A surface built largely from loops poses an awkward chemical problem: it offers charged side chains and exposed backbone, with few greasy patches, and a binder must compensate every polar group it shields from water. Here that surface belongs to a CDGSH iron-sulfur domain-containing protein from Pedobacter, and the binder is an 87-residue minibinder. All structures and binding verdicts below come from computation, not experiment.

Target sequence: MSKTKLTINTNGSVKIEGDFEIVDRNGNVYELQGRTALGICRCGLSKNKPFCDGSHSGQFEHEAIAFDLPPKKA

Starting binder: SYETVTVNILGRPLELEVSKRISKRVREYIAQFEKAPTIEDARATVMEVALFGAEEAKDDEEDDEIFRILGKINRLIDLLEAEAANQ

The two are predicted to dock like this:
């Protein structure tokens, strides 16, 4: 089984690929119907939150360039 | 290379520039949109195509292009919704 990968798209969604489960704050599971790749909204404009529906295009700006988080304390 | 693909949503045509890599898939998606009889059905179709597109994209470029196309479709649906609200 491959590691679950989250890709932060410039000007767009978080793409999630792999083996994962999505739950709401009450612990209820979103039924994914066997999907192993999907997008999560970052722009706040999706009409199908939390899932991406393309509403971000031309409406959301963020250049996603990976950086290192500070070390955890010892 | 790109080609122009036309989608008709609730009687309103929209021209899309689509790479040849995904044009067949886009034409299949278009068939679903052209069956939508209401704004609500068109929005449900966006949600379905977004999910299918995320599964079918082979790389980041296809993913970006599929969602760019959906963005254009969303803007047309927003326009049609606003027009209906002003009647």

The binder meets the target with two helices. On helix 2, V46 and A50 rest against target D53, M47 against N48, and L51 and E55 against R35, while A54 touches L38 and hydrogen-bonds through its backbone to K15. On helix 3, D63 forms a salt bridge with target K15, and F67, N74 and R75 engage the loop from C52 to S57. Each variant is compared with the reference, the best design so far, which is initially the starting binder.

Swapping F to S at position 67 and R to H at position 68 is predicted to be tolerated, leaving the reference unchanged. The helix 3 phenylalanine covers target C52, D53, G54 and H56, whereas serine only grazes the loop. Position 68 brushes target S57 either way. New contacts from binder M47 to target K47 and binder E55 to target T36 may offset the lost ring.

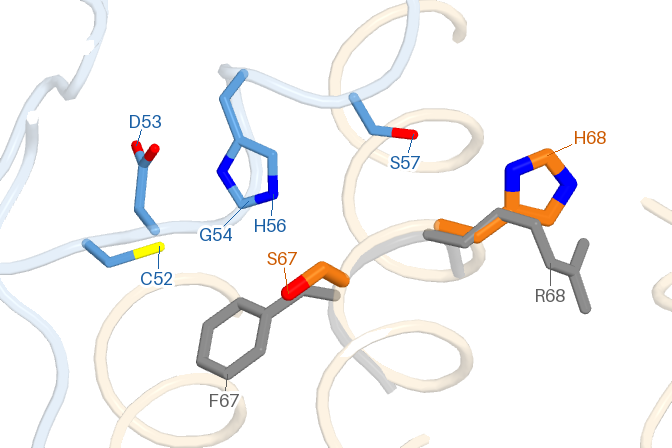
F to S at 67 and R to H at 68 beside target C52, D53, G54, H56 and S57, with old side chains gray, new ones orange and target residues blue. In every panel, a dashed line is a polar contact in that particular model; the text follows the consensus of the predictions, so the two can differ.

On helix 2, L to A at position 51 with E to D at position 55 is also predicted to be tolerated, and is not kept. Alanine still reaches target R35. Aspartate retains glutamate's contact with R35 and hydrogen bond to the T36 backbone, and trades packing on target A37 for a bond to its backbone.

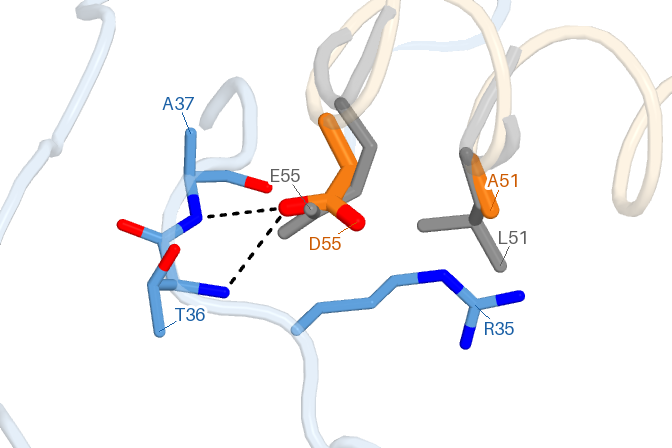
L to A at 51 and E to D at 55, with target R35, T36 and A37.

The pairing of A to M at position 50 and F to I at position 52 is predicted to be damaging, and no reliable complex emerges. Binder A50 sits against target D53, where methionine may not fit. Binder F52 has no consistent target contact but could support the fold, so either swap may be responsible.

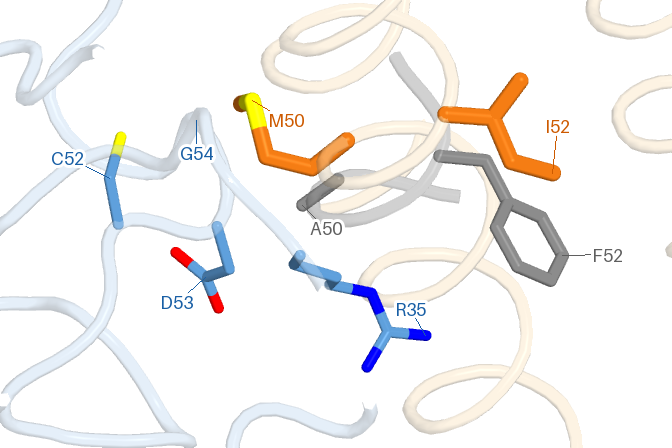
A to M at 50 and F to I at 52, with target R35, C52, D53 and G54.

A to I at position 54 is predicted to be neutral, so the reference stands. The branched side chain lies against target A37 as well as L38, but the backbone hydrogen bond to K15 disappears. Added nonpolar contact plausibly balances the polar loss.

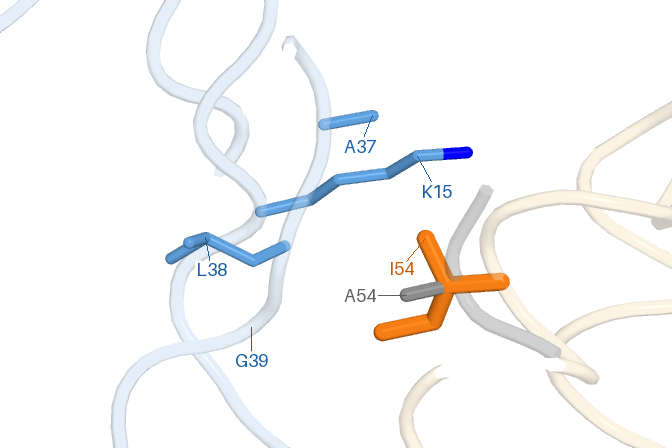
A to I at 54, with target K15, A37, L38 and G39.

Combining P to K at position 37 with E to D at position 55 is predicted to be advantageous, and this variant becomes the reference. Position 37 lies in a binder loop and makes no lasting target contact with either residue. Aspartate again bonds to the backbone of target T36 and A37, and binder L51 gains target F51. Since the aspartate also appeared in a neutral pair, neither swap can be credited alone.

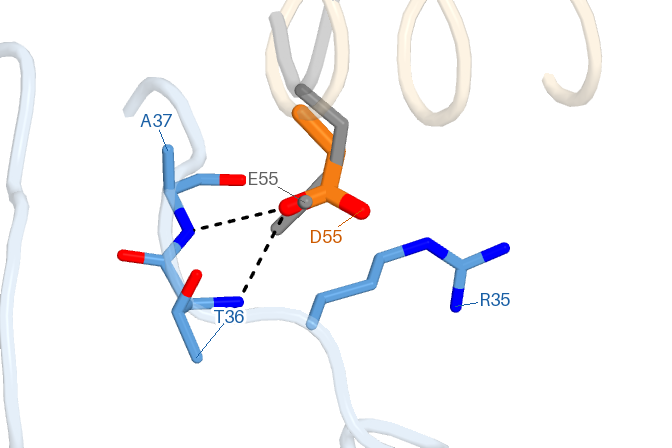
E to D at 55, with target R35, T36 and A37.

L to F at position 51 together with L to Y at position 70 is predicted to be severely damaging, with no dependable binding mode. Binder L51 had nestled against target R35 and F51, while L70, on helix 3, skimmed D53 and G54. Either aromatic ring could crowd the interface.

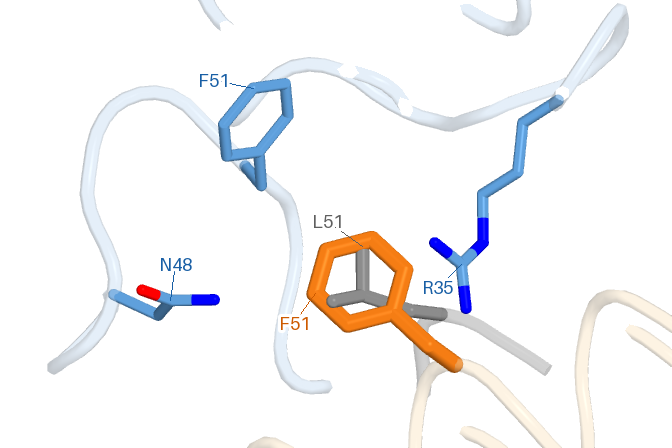
L to F at 51, with target R35, N48 and F51.

R to T at position 68 is predicted to be tolerated, without displacing the reference. Threonine, like arginine, merely brushes target S57, suggesting that the positive charge contributes little. Binder V46 loses its contact with target D53 at no evident net cost.

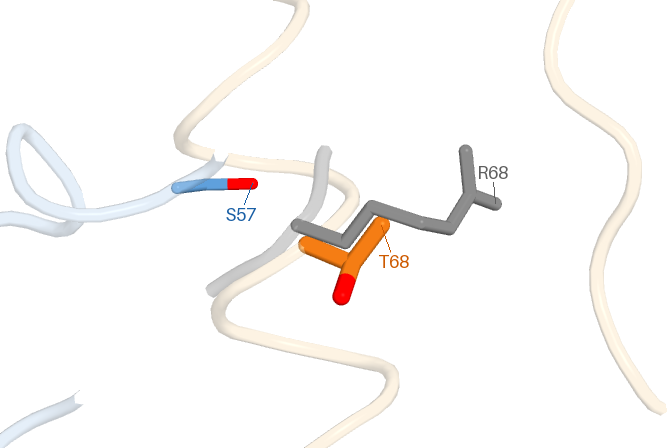
R to T at 68, with target S57.

For F to M at position 67, the prediction is strongly damaging. Methionine keeps target C52, G54 and H56 but loses D53. Helix 2 changes too: binder A54 lets go of target K15 and L38, and binder L51 of target F51, although binder D55 gains a salt bridge to R35. Because serine was accepted here in an earlier pair, a shift of the whole interface is a likelier explanation than a strict need for the ring.

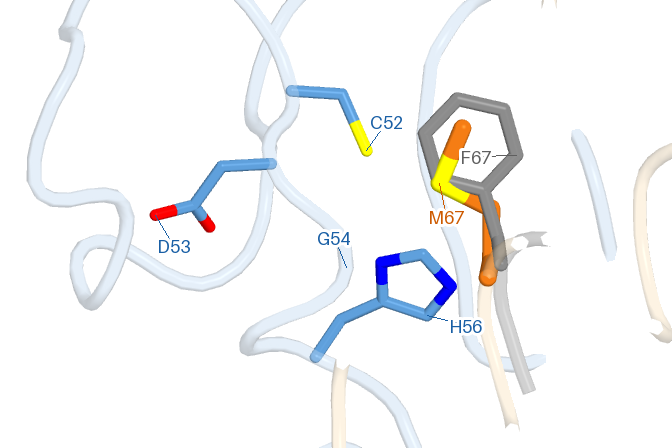
F to M at 67, with target C52, D53, G54 and H56.

M to A at position 47 plus F to M at position 67 is predicted to be advantageous, and both swaps enter the reference. Binder position 47, on helix 2, gives up target K47 but keeps N48, while M67 lies on target G54 and H56. These reduced contacts do not explain the gain. Still, only the alanine separates this variant from the previous one, so it rescues the methionine in the model, perhaps by letting the helices settle differently. A swap's value can depend on its company.

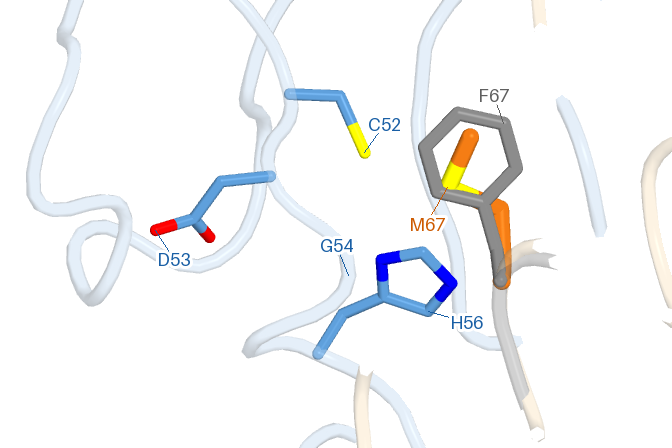
F to M at 67, made alongside the swap at 47, with target C52, D53, G54 and H56.

Changing L to K at position 51 and N to H at position 74 is predicted to be highly damaging, and the binder finds no convincing placement. Lysine would bring positive charge near target R35. Histidine may be unable to reproduce asparagine's hydrogen bonds to target S55 and the D53 backbone. Either could be the cause.

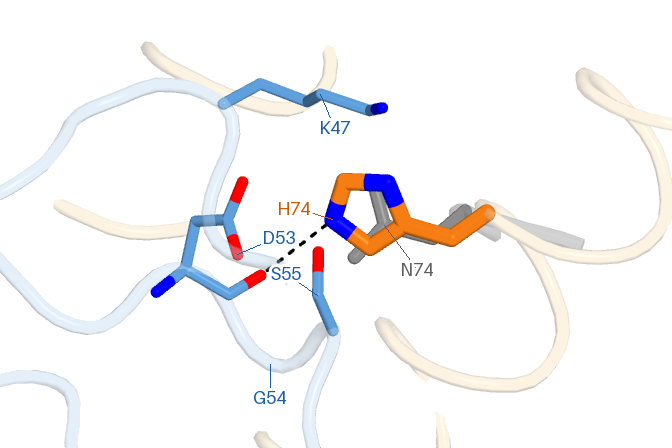
N to H at 74, with target K47, D53, G54 and S55.

On its own, G to D at position 71 is predicted to be very damaging, again leaving no credible complex. This helix 3 glycine lightly touches target G54 and S57. Having no side chain probably lets it sit close to the loop, where aspartate would add both bulk and a charge that is costly to bury.

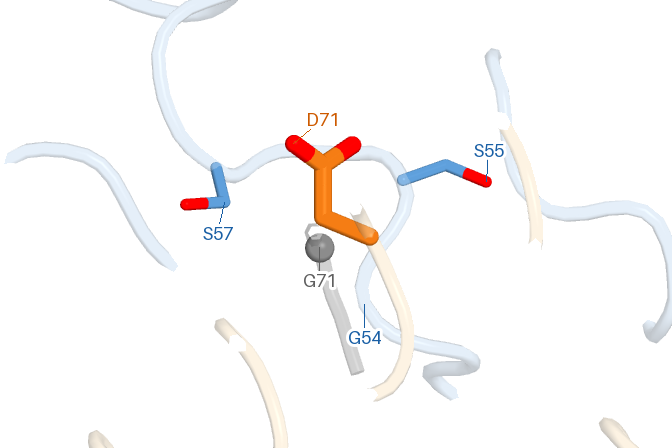
G to D at 71, with target G54, S55 and S57.

R to I at position 68 is predicted to be tolerated and is not carried forward. Contact with target S57 stays marginal, and neighboring binder M67 slips off target G54. Position 68 appears peripheral enough to accept charged, polar or nonpolar residues.

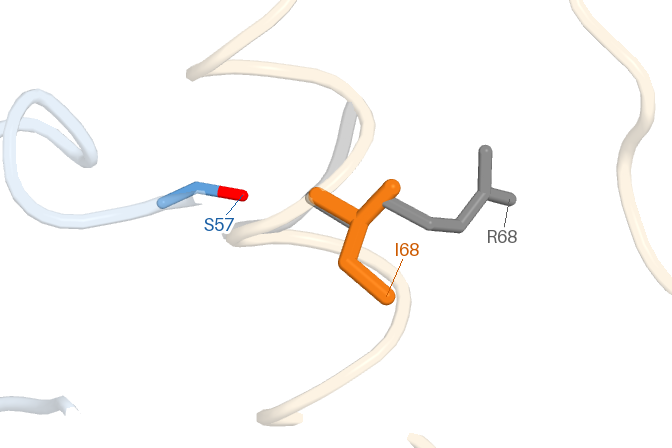
R to I at 68, with target S57.

A variant with M to I at position 67 and L to H at position 70 is predicted to be severely damaging and yields no trustworthy pose. Branched isoleucine may sit poorly where methionine lay on target G54 and H56, or histidine's rigid ring may obstruct D53 and G54. The pair cannot distinguish these possibilities.

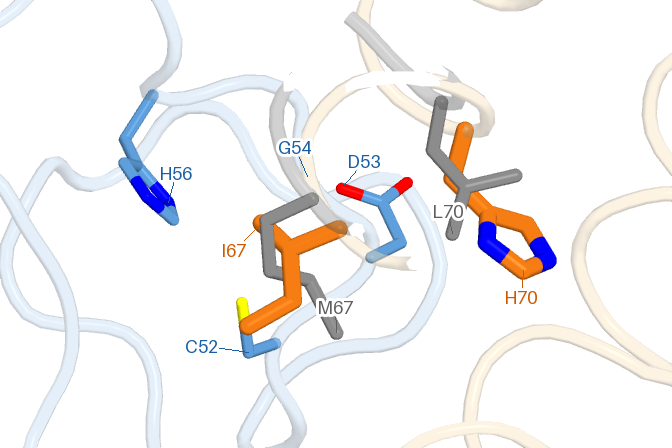
M to I at 67 and L to H at 70, with target C52, D53, G54 and H56.

V to H at position 46 is predicted to be strongly damaging. Histidine keeps valine's packing on target D53 and even adds a hydrogen bond to its backbone. However, target K15 loses binder A54 and D63, pairing with binder D60 instead, and binder L51 leaves target F51. The larger residue seems to buy a local bond by displacing the rest of the interface.

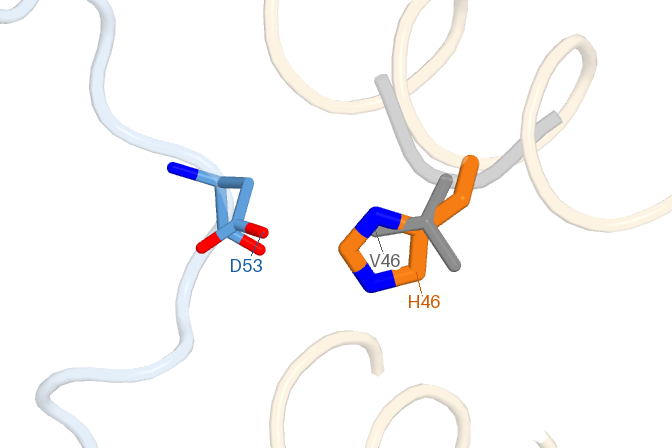
V to H at 46, with target D53.

L to A at position 70 is predicted to be advantageous, giving a new reference. Alanine, like leucine, only skims target D53 and G54, but binder N74 gains a further hydrogen bond to D53. Binder V46 and L51 lose target D53 and F51, respectively. Trimming the side chain may let helix 3 seat better against the loop.

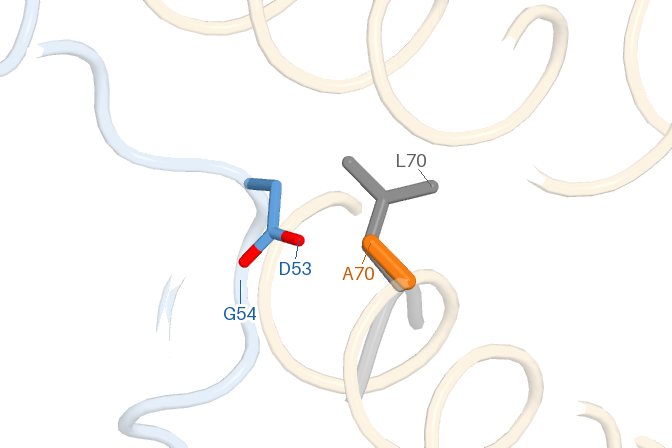
L to A at 70, with target D53 and G54.

A to R at position 70 with N to H at position 74 is predicted to be heavily damaging, with no well-defined complex. Arginine might seem a natural partner for target D53, but it restores bulk, while histidine replaces the asparagine bonded to D53 and S55. Their separate effects are unresolved.

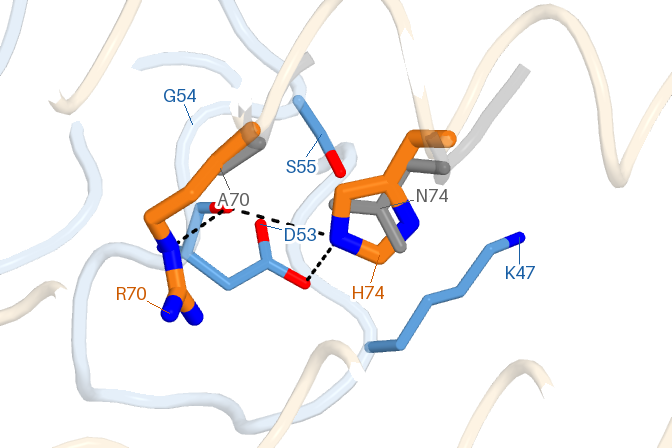
A to R at 70 and N to H at 74, with target K47, D53, G54 and S55.

The best design is therefore the reference carrying K37, A47, D55, M67 and A70. It is predicted to bind far better than the start, with a confidently modelled interface.

Final binder: SYETVTVNILGRPLELEVSKRISKRVREYIAQFEKAKTIEDARATVAEVALFGADEAKDDEEDDEIMRIAGKINRLIDLLEAEAANQ

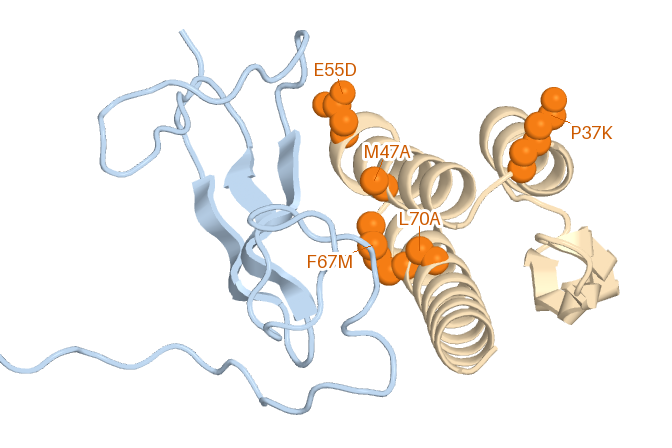
The final complex, with the target pale blue, the binder pale orange and side chains that differ from the start as orange spheres.

For this target, the predictions favor a close fit around the D53 to S57 loop, with glycine at binder position 71 and alanine at 70 and 50. Polar anchors surround these small residues: binder N74 bonds to target D53 and S55, R75 to the S57 backbone, and D55 to the T36 and A37 backbone, while binder D63 and D78 form salt bridges with target K15 and K47. Modest nonpolar side chains at binder 51 and 54 cover target R35 and L38. Methionine at 67 suits target G54 and H56 when paired with alanine at 47, and position 68 is permissive. The predictions disfavor histidine at 46 and aspartate at 71 and, on evidence from paired swaps only, bulkier residues at 50, 51 and 70 or histidine at 74.